The binder covered a mixed surface on the Bacteroidota transcriptional regulator MraZ, which may be represented here by a single domain. The site combined exposed strands, a hydrophobic patch formed by helices and a loop, and an acidic stretch near the C-terminus. All structures and outcomes below were computed, and none was tested experimentally.

Target sequence: MRQLLGEYDCKIDDKGRMRLPSGLISQLGERESYVFVINRGFEKCMMLYPEEVWERITNEINQLNLYSKKNRDFVRYFYRGANKVTMDGADRILVAKRLLEYAGVEKDVILSAYNDRIEIWAKEEYDRMLDEEPDDFSDLADDVLGRGPLPNLKDE

Starting binder sequence: GPPSERERMEAFMRRPARRFIRRFLAENPDADAAVAGKGITLEDLIDHWVREGPASFFVLVLNAMQ

This is the structural model for those sequences.
């Protein structure tokens, strides 16, 4: 379906704007405006969804049985902090301060695009994630690395 | 031949996905039991996360618990 692919070095300016790479924009196809939803990632990163991808994902989520506490907790977690952004005439999107703080982003960013989604990482966090030892030896370090909170699915 | 850019990207994504999914299942034993009961392996979950994304992963897991 969507077949985004690429890894890009980007920067956040003093106003919280990030210029999207032309290589990524070209893969999205020509359109009157470029609208995205940005929210917290499941790891210490942000997720940037093209608007039509966000609609598809939310349709899947809306099929969940909301009488289940686990499902409601996931839905609440998934939607927390999400906001719509539109690329401006200089190919920039505005990234909310709370999302930058969540992801630990100051200036240097890696955009990692794959299939229908784009991950936005602080460059140092991205490099650290890729340089870590195999999972068998890294379990003890996971809590220290500032990864995002996990949904709690267990009923009490 | 050498791995394509897509293949390298998938390999990079598998490592953090594996770490997250292992932690998630350890912290949510009901989910772990549900996916195991459906014959869904850790590698199946990682494949799903990489190909379809984390939101679809959670929908898959939550449906297995139904």

Helix 1 of the 66-residue binder ran from the target's L5 and Y114 to its acidic E132, D139 and D142. The end of binder helix 3 formed backbone hydrogen bonds with target N115 and R117, and helix 4 covered target F42, I61, L64, F74 and F78. Every replacement was made in the binder, and each trial was built on and compared with the best design so far.

In trial 1, R22→Y left predicted affinity essentially unchanged. This helix 1 position exchanged a salt bridge with target D139 for contact with target F137, while binder R19 gained contact with target L140. The new packing may have offset the lost charge pair. The starting design was retained.

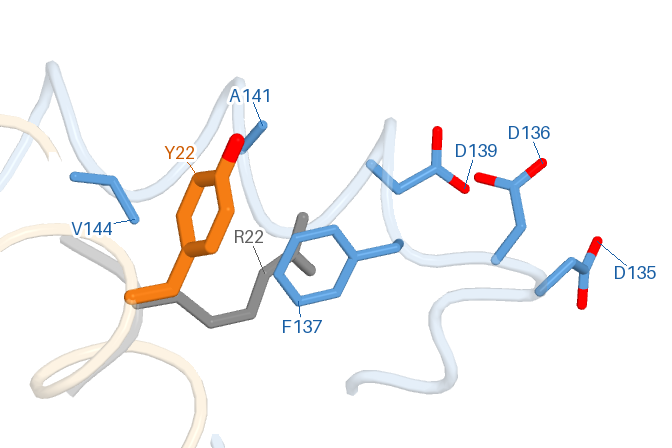
R22→Y near target F137 and D139, with the old side chain in gray, the new one in orange and target residues in blue. Here and below, any dashes link polar atoms that lie close in one sampled model; the description keeps to bonds found in a majority of the models.

Trial 2 combined R19→Y/W49→D, and the binder was predicted to bind far worse, with no reliable placement on the target. Binder R19 had formed salt bridges with target E132 and D142, and the backbone of W49, in helix 3, had hydrogen-bonded to target R117. Lost charge pairing or a disturbed helix 3 could have been responsible.

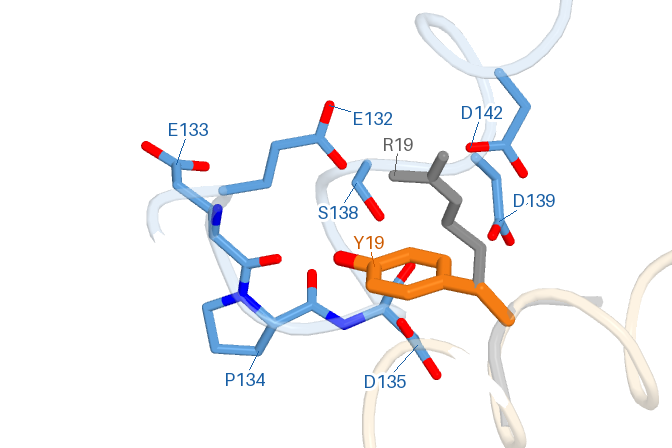
R19→Y near target E132 and D142, with the variant superimposed on the earlier design's pose.

With R19→Y/E27→Y in trial 3, predicted affinity decreased sharply. Neither helix 1 tyrosine held a persistent contact, although E27 had only grazed target L150 to begin with. The binder shifted, and its helix 4 lost contacts with target E60 and I61. The arginine's salt bridges seemed the more important loss.

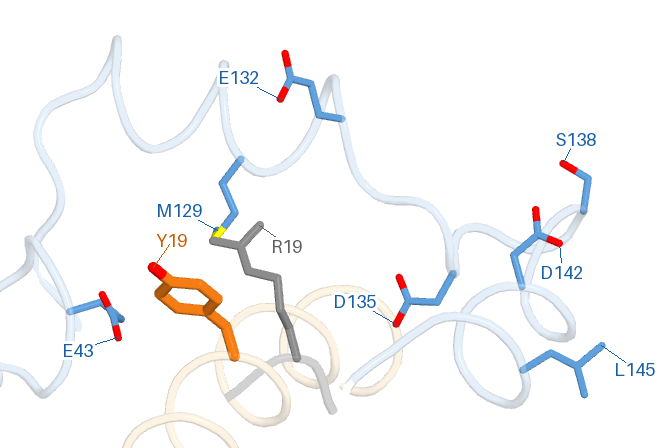
R19→Y near target E132, D135 and D142.

Trial 4, R18→M/E27→Q, made no appreciable difference to predicted binding. Binder position 18 stayed clear of the target, and position 27 traded a marginal contact with target L150 for one with K154. Both appeared peripheral, and neither replacement was kept.

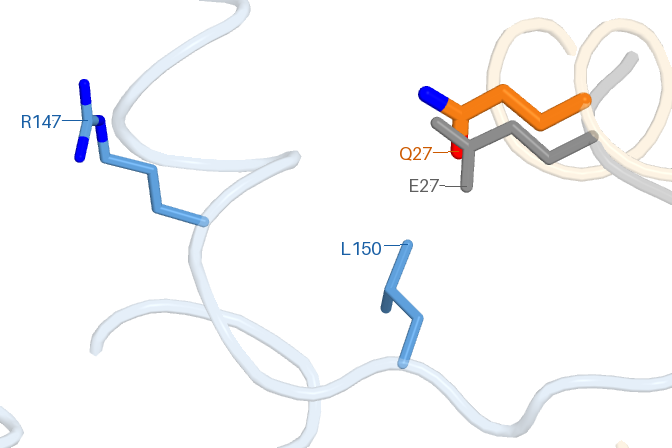
E27→Q near target R147 and L150.

In trial 5, R6→L/V59→M was predicted to destabilize the complex. Binder L6 still lay against target Y114 but could not make the arginine's hydrogen bonds to target N115 and the Q3 backbone. In helix 4, M59 kept target I61 and reached L64, while binder L62 lost L64 and binder S56 lost its hydrogen bond to target E60. Either end of the interface could have accounted for the decline.

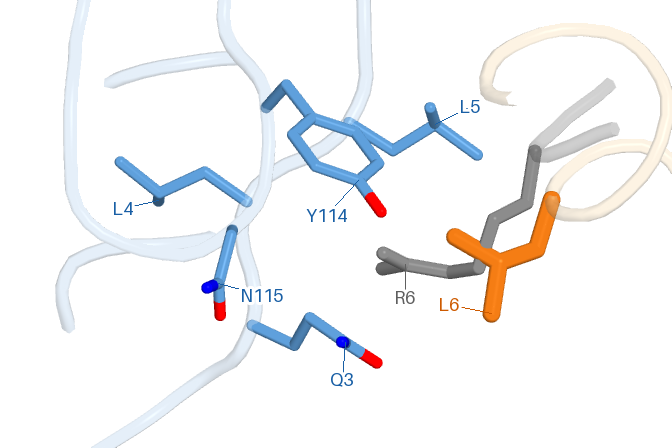
R6→L near target Q3, Y114 and N115.

The R23→V/S56→D variant of trial 6 was less likely to bind, by the model. Valine removed a positive charge from beside target R147 but made no lasting contact. Binder D56 gave up the serine's hydrogen bond to target E60 and paired with target R56, yet sat close to the target's acidic E60 and D116. That repulsion may have contributed as the binder moved and lost contact with target K70.

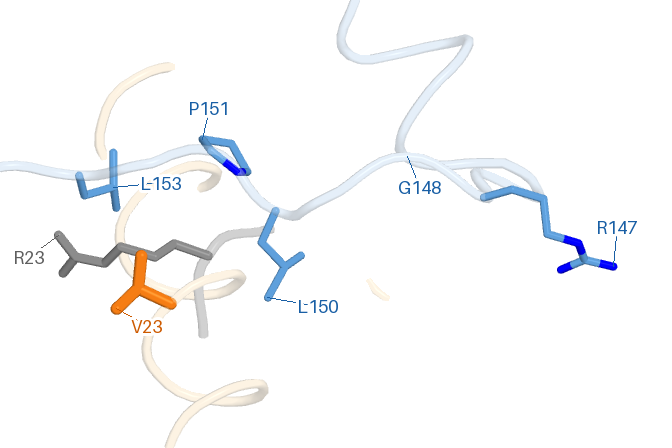
R23→V near target R147 and L150.

Trial 7 tested F20→L alone, and predicted affinity decreased greatly. The helix 1 phenylalanine had rested against target E43 and L150, whereas leucine touched E43 and W121 in a shifted pose. Despite some new helix 1 contacts, binder V50 lost its backbone hydrogen bond to target R117, and binder P54 and A55 left target F42 and F78. The larger ring probably helped seat the whole binder.

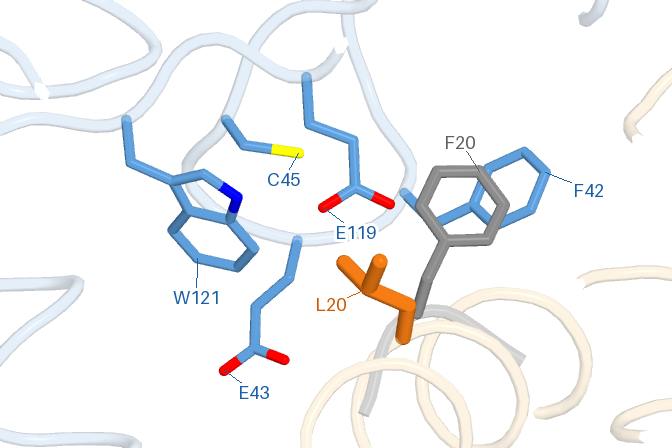
F20→L near target F42, E43 and W121, with the old binder superimposed on the new pose.

In trial 8, R19→M/L62→W was predicted to bind worse. Methionine replaced the salt bridges of binder R19 with only a glancing contact at target A141. In helix 4, W62 kept target L64, reached K70 and hydrogen-bonded to N71, but left F74, and binder M65 lost target K70. The tryptophan's new contacts evidently did not make up for the combined losses.

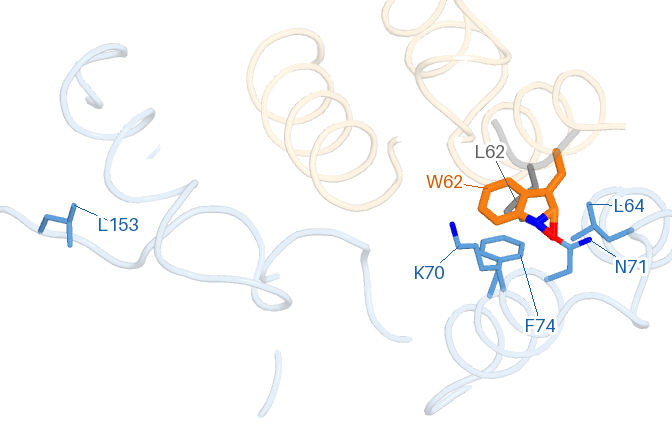
L62→W near target L64, K70, N71 and F74.

Trial 9 introduced R19→F/A31→S, which was predicted to destabilize the complex severely and yielded no dependable pose. Binder A31, in helix 2, had merely brushed target L153. Suspicion again fell on removing a positive charge from the target's acidic stretch, although position 19 was not changed alone.

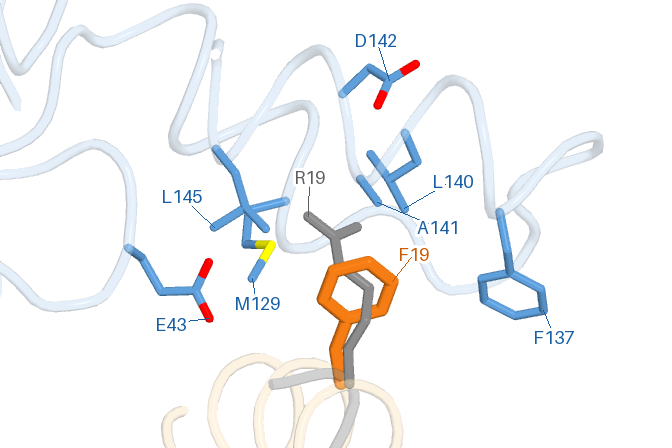
R19→F near target F137, L140 and D142.

After F24→D in trial 10, the binder was much less likely to bind, by the model, and could not be placed with confidence. The helix 1 phenylalanine had contacted target L153. Aspartate is short, charged and poor at forming helices, so it may have disrupted both that hydrophobic contact and the binder's own fold.

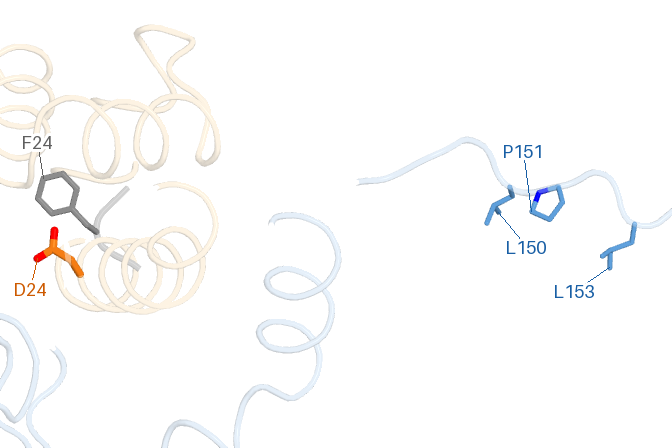
F24→D near target L150, P151 and L153.

For E10→L/L62→I in trial 11, predicted affinity decreased. Binder L10 stayed against target Y114 but lacked the glutamate's hydrogen bond to it. Binder I62 retained target L64 and F74 and added N71. The pose shifted, rearranging the contacts of binder R6 and separating binder M65 from target K70. The lost hydrogen bond and the altered branching in helix 4 were both plausible causes.

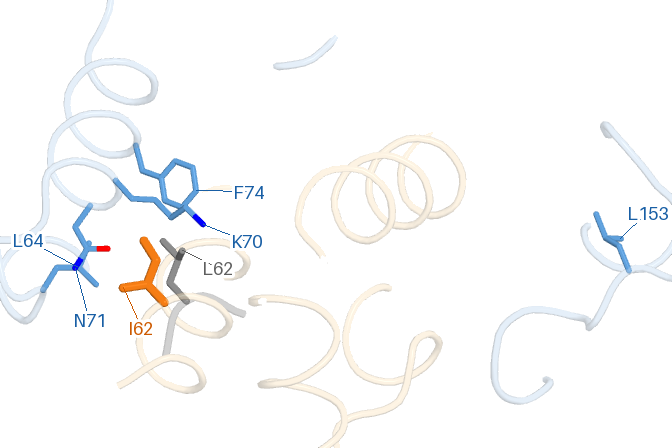
L62→I near target L64, N71 and F74.

Trial 12 paired E5→Q/L62→Y and was predicted to bind worse. Binder Q5 touched target L5 just as glutamate had. Binder Y62 contacted target L64 and N71 but, like tryptophan, lost F74, and binder V59 lost target I61. Helix 1 gained some contacts, so a poorer fit of helix 4 was the likelier explanation.

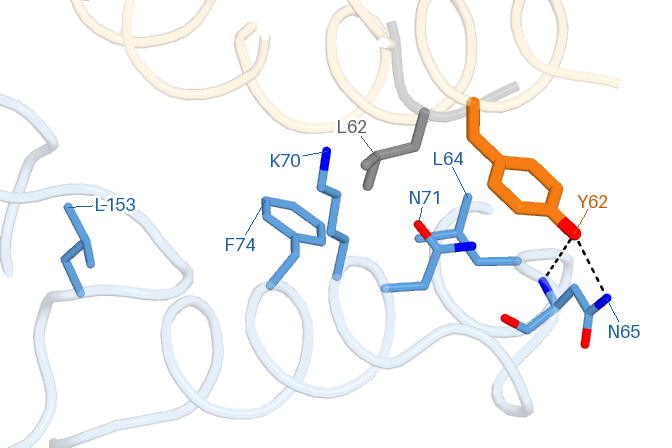
L62→Y near target L64, N71 and F74.

R23→M, in trial 13, neither stabilized nor destabilized the predicted complex noticeably. Methionine removed the like-charge approach to target R147 and lay against target A141 instead. Relieving that apparent repulsion therefore seemed to be worth little by itself, and the starting design remained the best design so far.

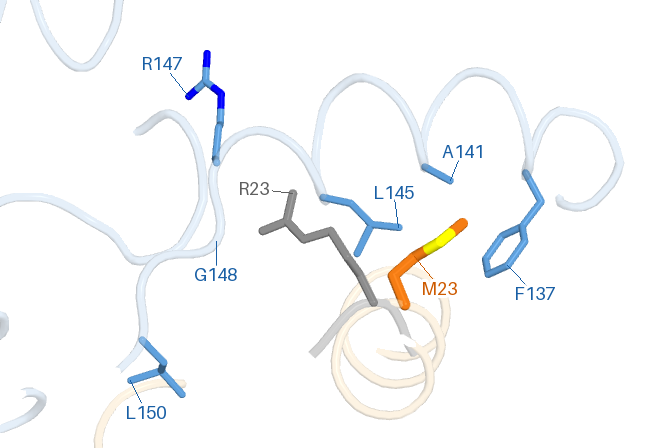
R23→M near target A141 and R147.

In trial 14, R6→G/R51→Y lowered predicted affinity. Glycine, which also tends to weaken helices, lost the contacts of binder R6 with target Q3, Y114 and N115. In helix 3, Y51 only skimmed target N115 and R117, and the backbone hydrogen bonds of binder positions 49 and 51 disappeared. Both replacements thus removed polar anchoring, and their effects could not be separated.

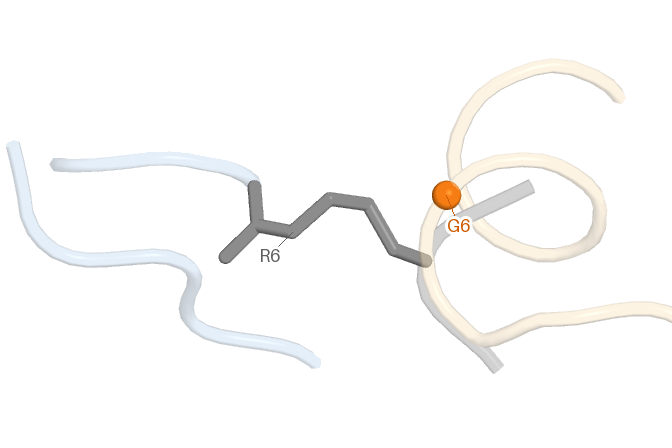
R6→G with the old binder superimposed on the new pose and no target residue close enough to be drawn.

Trial 15, R6→L/M13→D, was predicted to bind much worse and produced no credible pose. Binder M13 had lain against target Y114. Because R6→L had been part of a smaller decline in trial 5, the aspartate was the stronger suspect. It would have removed hydrophobic contact and brought a negative charge near target E119.

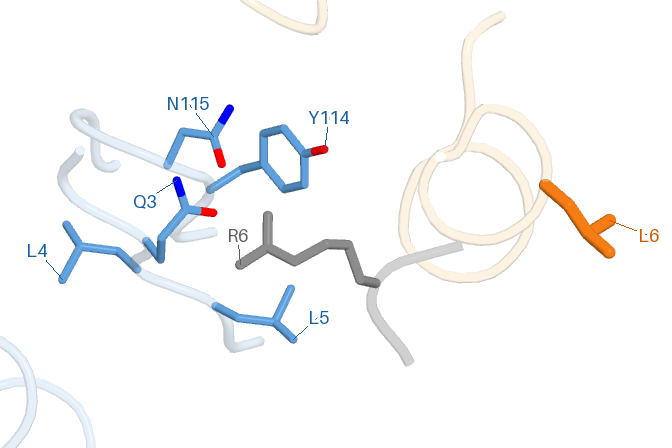
R6→L near target Q3, Y114 and N115, with the variant superimposed on the earlier design's pose.

With A55→R/L62→Y in trial 16, the model rated binding far less likely and found no convincing arrangement of the chains. Binder A55, in helix 4, had fitted against target F78. L62→Y had accompanied a smaller loss in trial 12, which suggested that a long, charged arginine was poorly accommodated in the alanine's hydrophobic site.

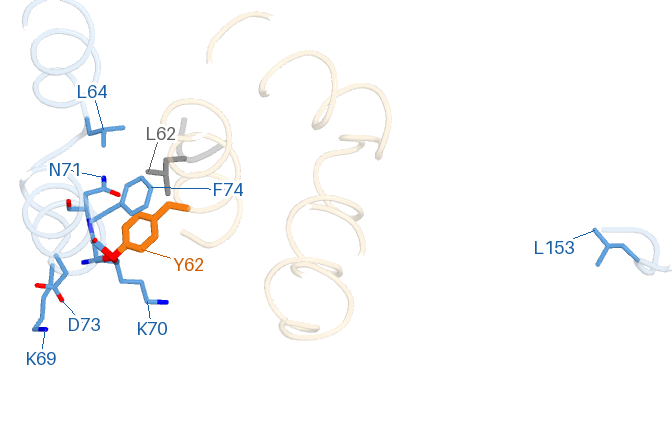
L62→Y near target L64, K70 and F74.

In trial 17, F12→W left predicted affinity about level. The larger helix 1 ring kept target L130 and extended to Y126, while binder V59 gained contact with target E60. The site apparently had room for tryptophan without rewarding it, and F12 was retained.

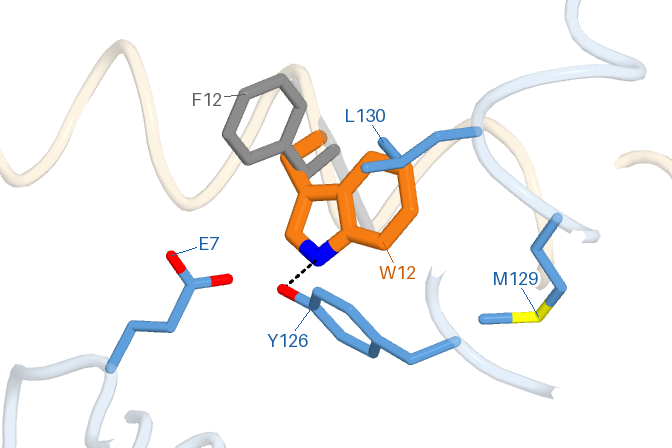
F12→W near target Y126 and L130.

Trial 18 made M13→K/R23→K, and predicted affinity increased. Binder K13 preserved the contact with target Y114 while adding a hydrogen bond to target S112 and a salt bridge with E119, a good match for lysine's nonpolar stem and charged tip. K23 no longer approached target R147 or held any persistent contact, and binder R6 gained a hydrogen bond to the target's L4 backbone. The contacts pointed to K13, though it was not tested alone. This variant became the best design so far.

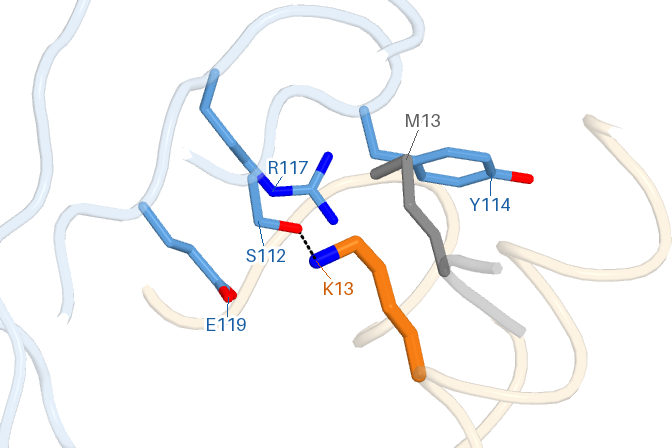
M13→K near target S112, Y114 and E119.

In trial 19, P16→R was added to that design and was predicted to stabilize the complex further. Binder R16 kept the proline's contact with target M129 and formed salt bridges with target E43 and E119. Removing proline may also have made helix 1 more regular. These gains apparently outweighed the loss of contacts from binder R6 to target Y114, F20 to E43 and W49 to R117. The replacement was kept.

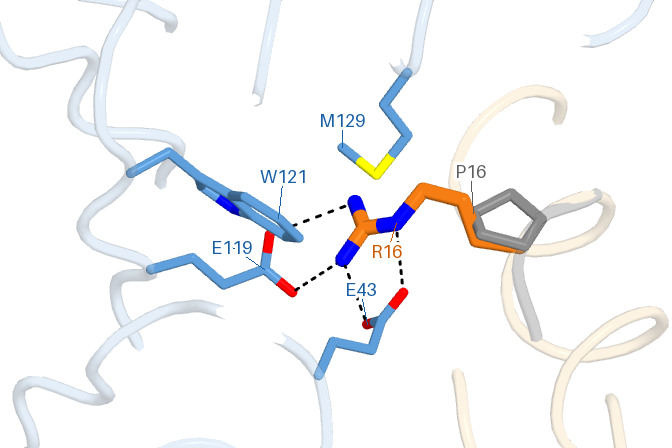
P16→R near target E43, E119 and M129.

The best design overall carried M13→K/P16→R/R23→K. It was predicted to bind far better than the starting design, and its interface was modelled with confidence.

Final binder sequence: GPPSERERMEAFKRRRARRFIRKFLAENPDADAAVAGKGITLEDLIDHWVREGPASFFVLVLNAMQ

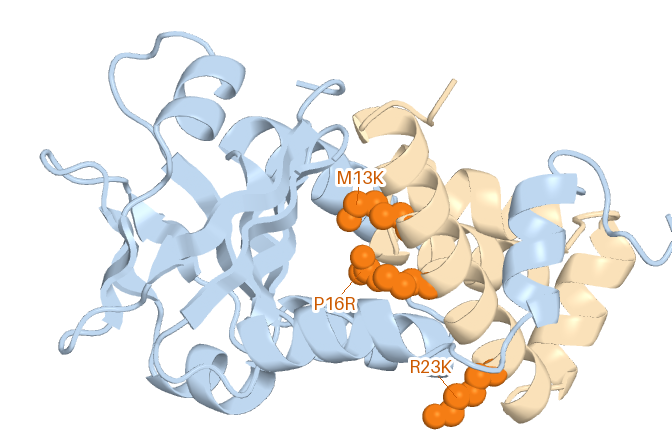
The final complex, with the target in pale blue, the binder in pale orange and side chains that differ from the start as orange spheres.

On this target, the predictions favored long, positively charged side chains along binder helix 1: lysine at 13 beside target S112, Y114 and E119, arginine at 16 between target E43 and E119, and arginine at 19 facing target E132. They also favored keeping phenylalanine at binder positions 20 and 24, the latter despite having no evident target contact in the final model. Binder positions 12, 18, 22, 23 and 27 tolerated at least some change.

Evidence elsewhere came from paired replacements and was less direct. It favored keeping the hydrogen bonds of binder R6, E10 and S56, and those from the helix 3 backbone to target N115 and R117. The target's hydrophobic patch appeared to suit a nonpolar helix 4, with small A55 against target F78, V59 against I61, and L62 against L64 and F74. The predictions argued against shrinking binder F20 or placing aspartate at 24 and, more tentatively, against uncharged residues at 19, acidic residues at 13 or 56, a large charged residue at 55 and aromatic rings at 62.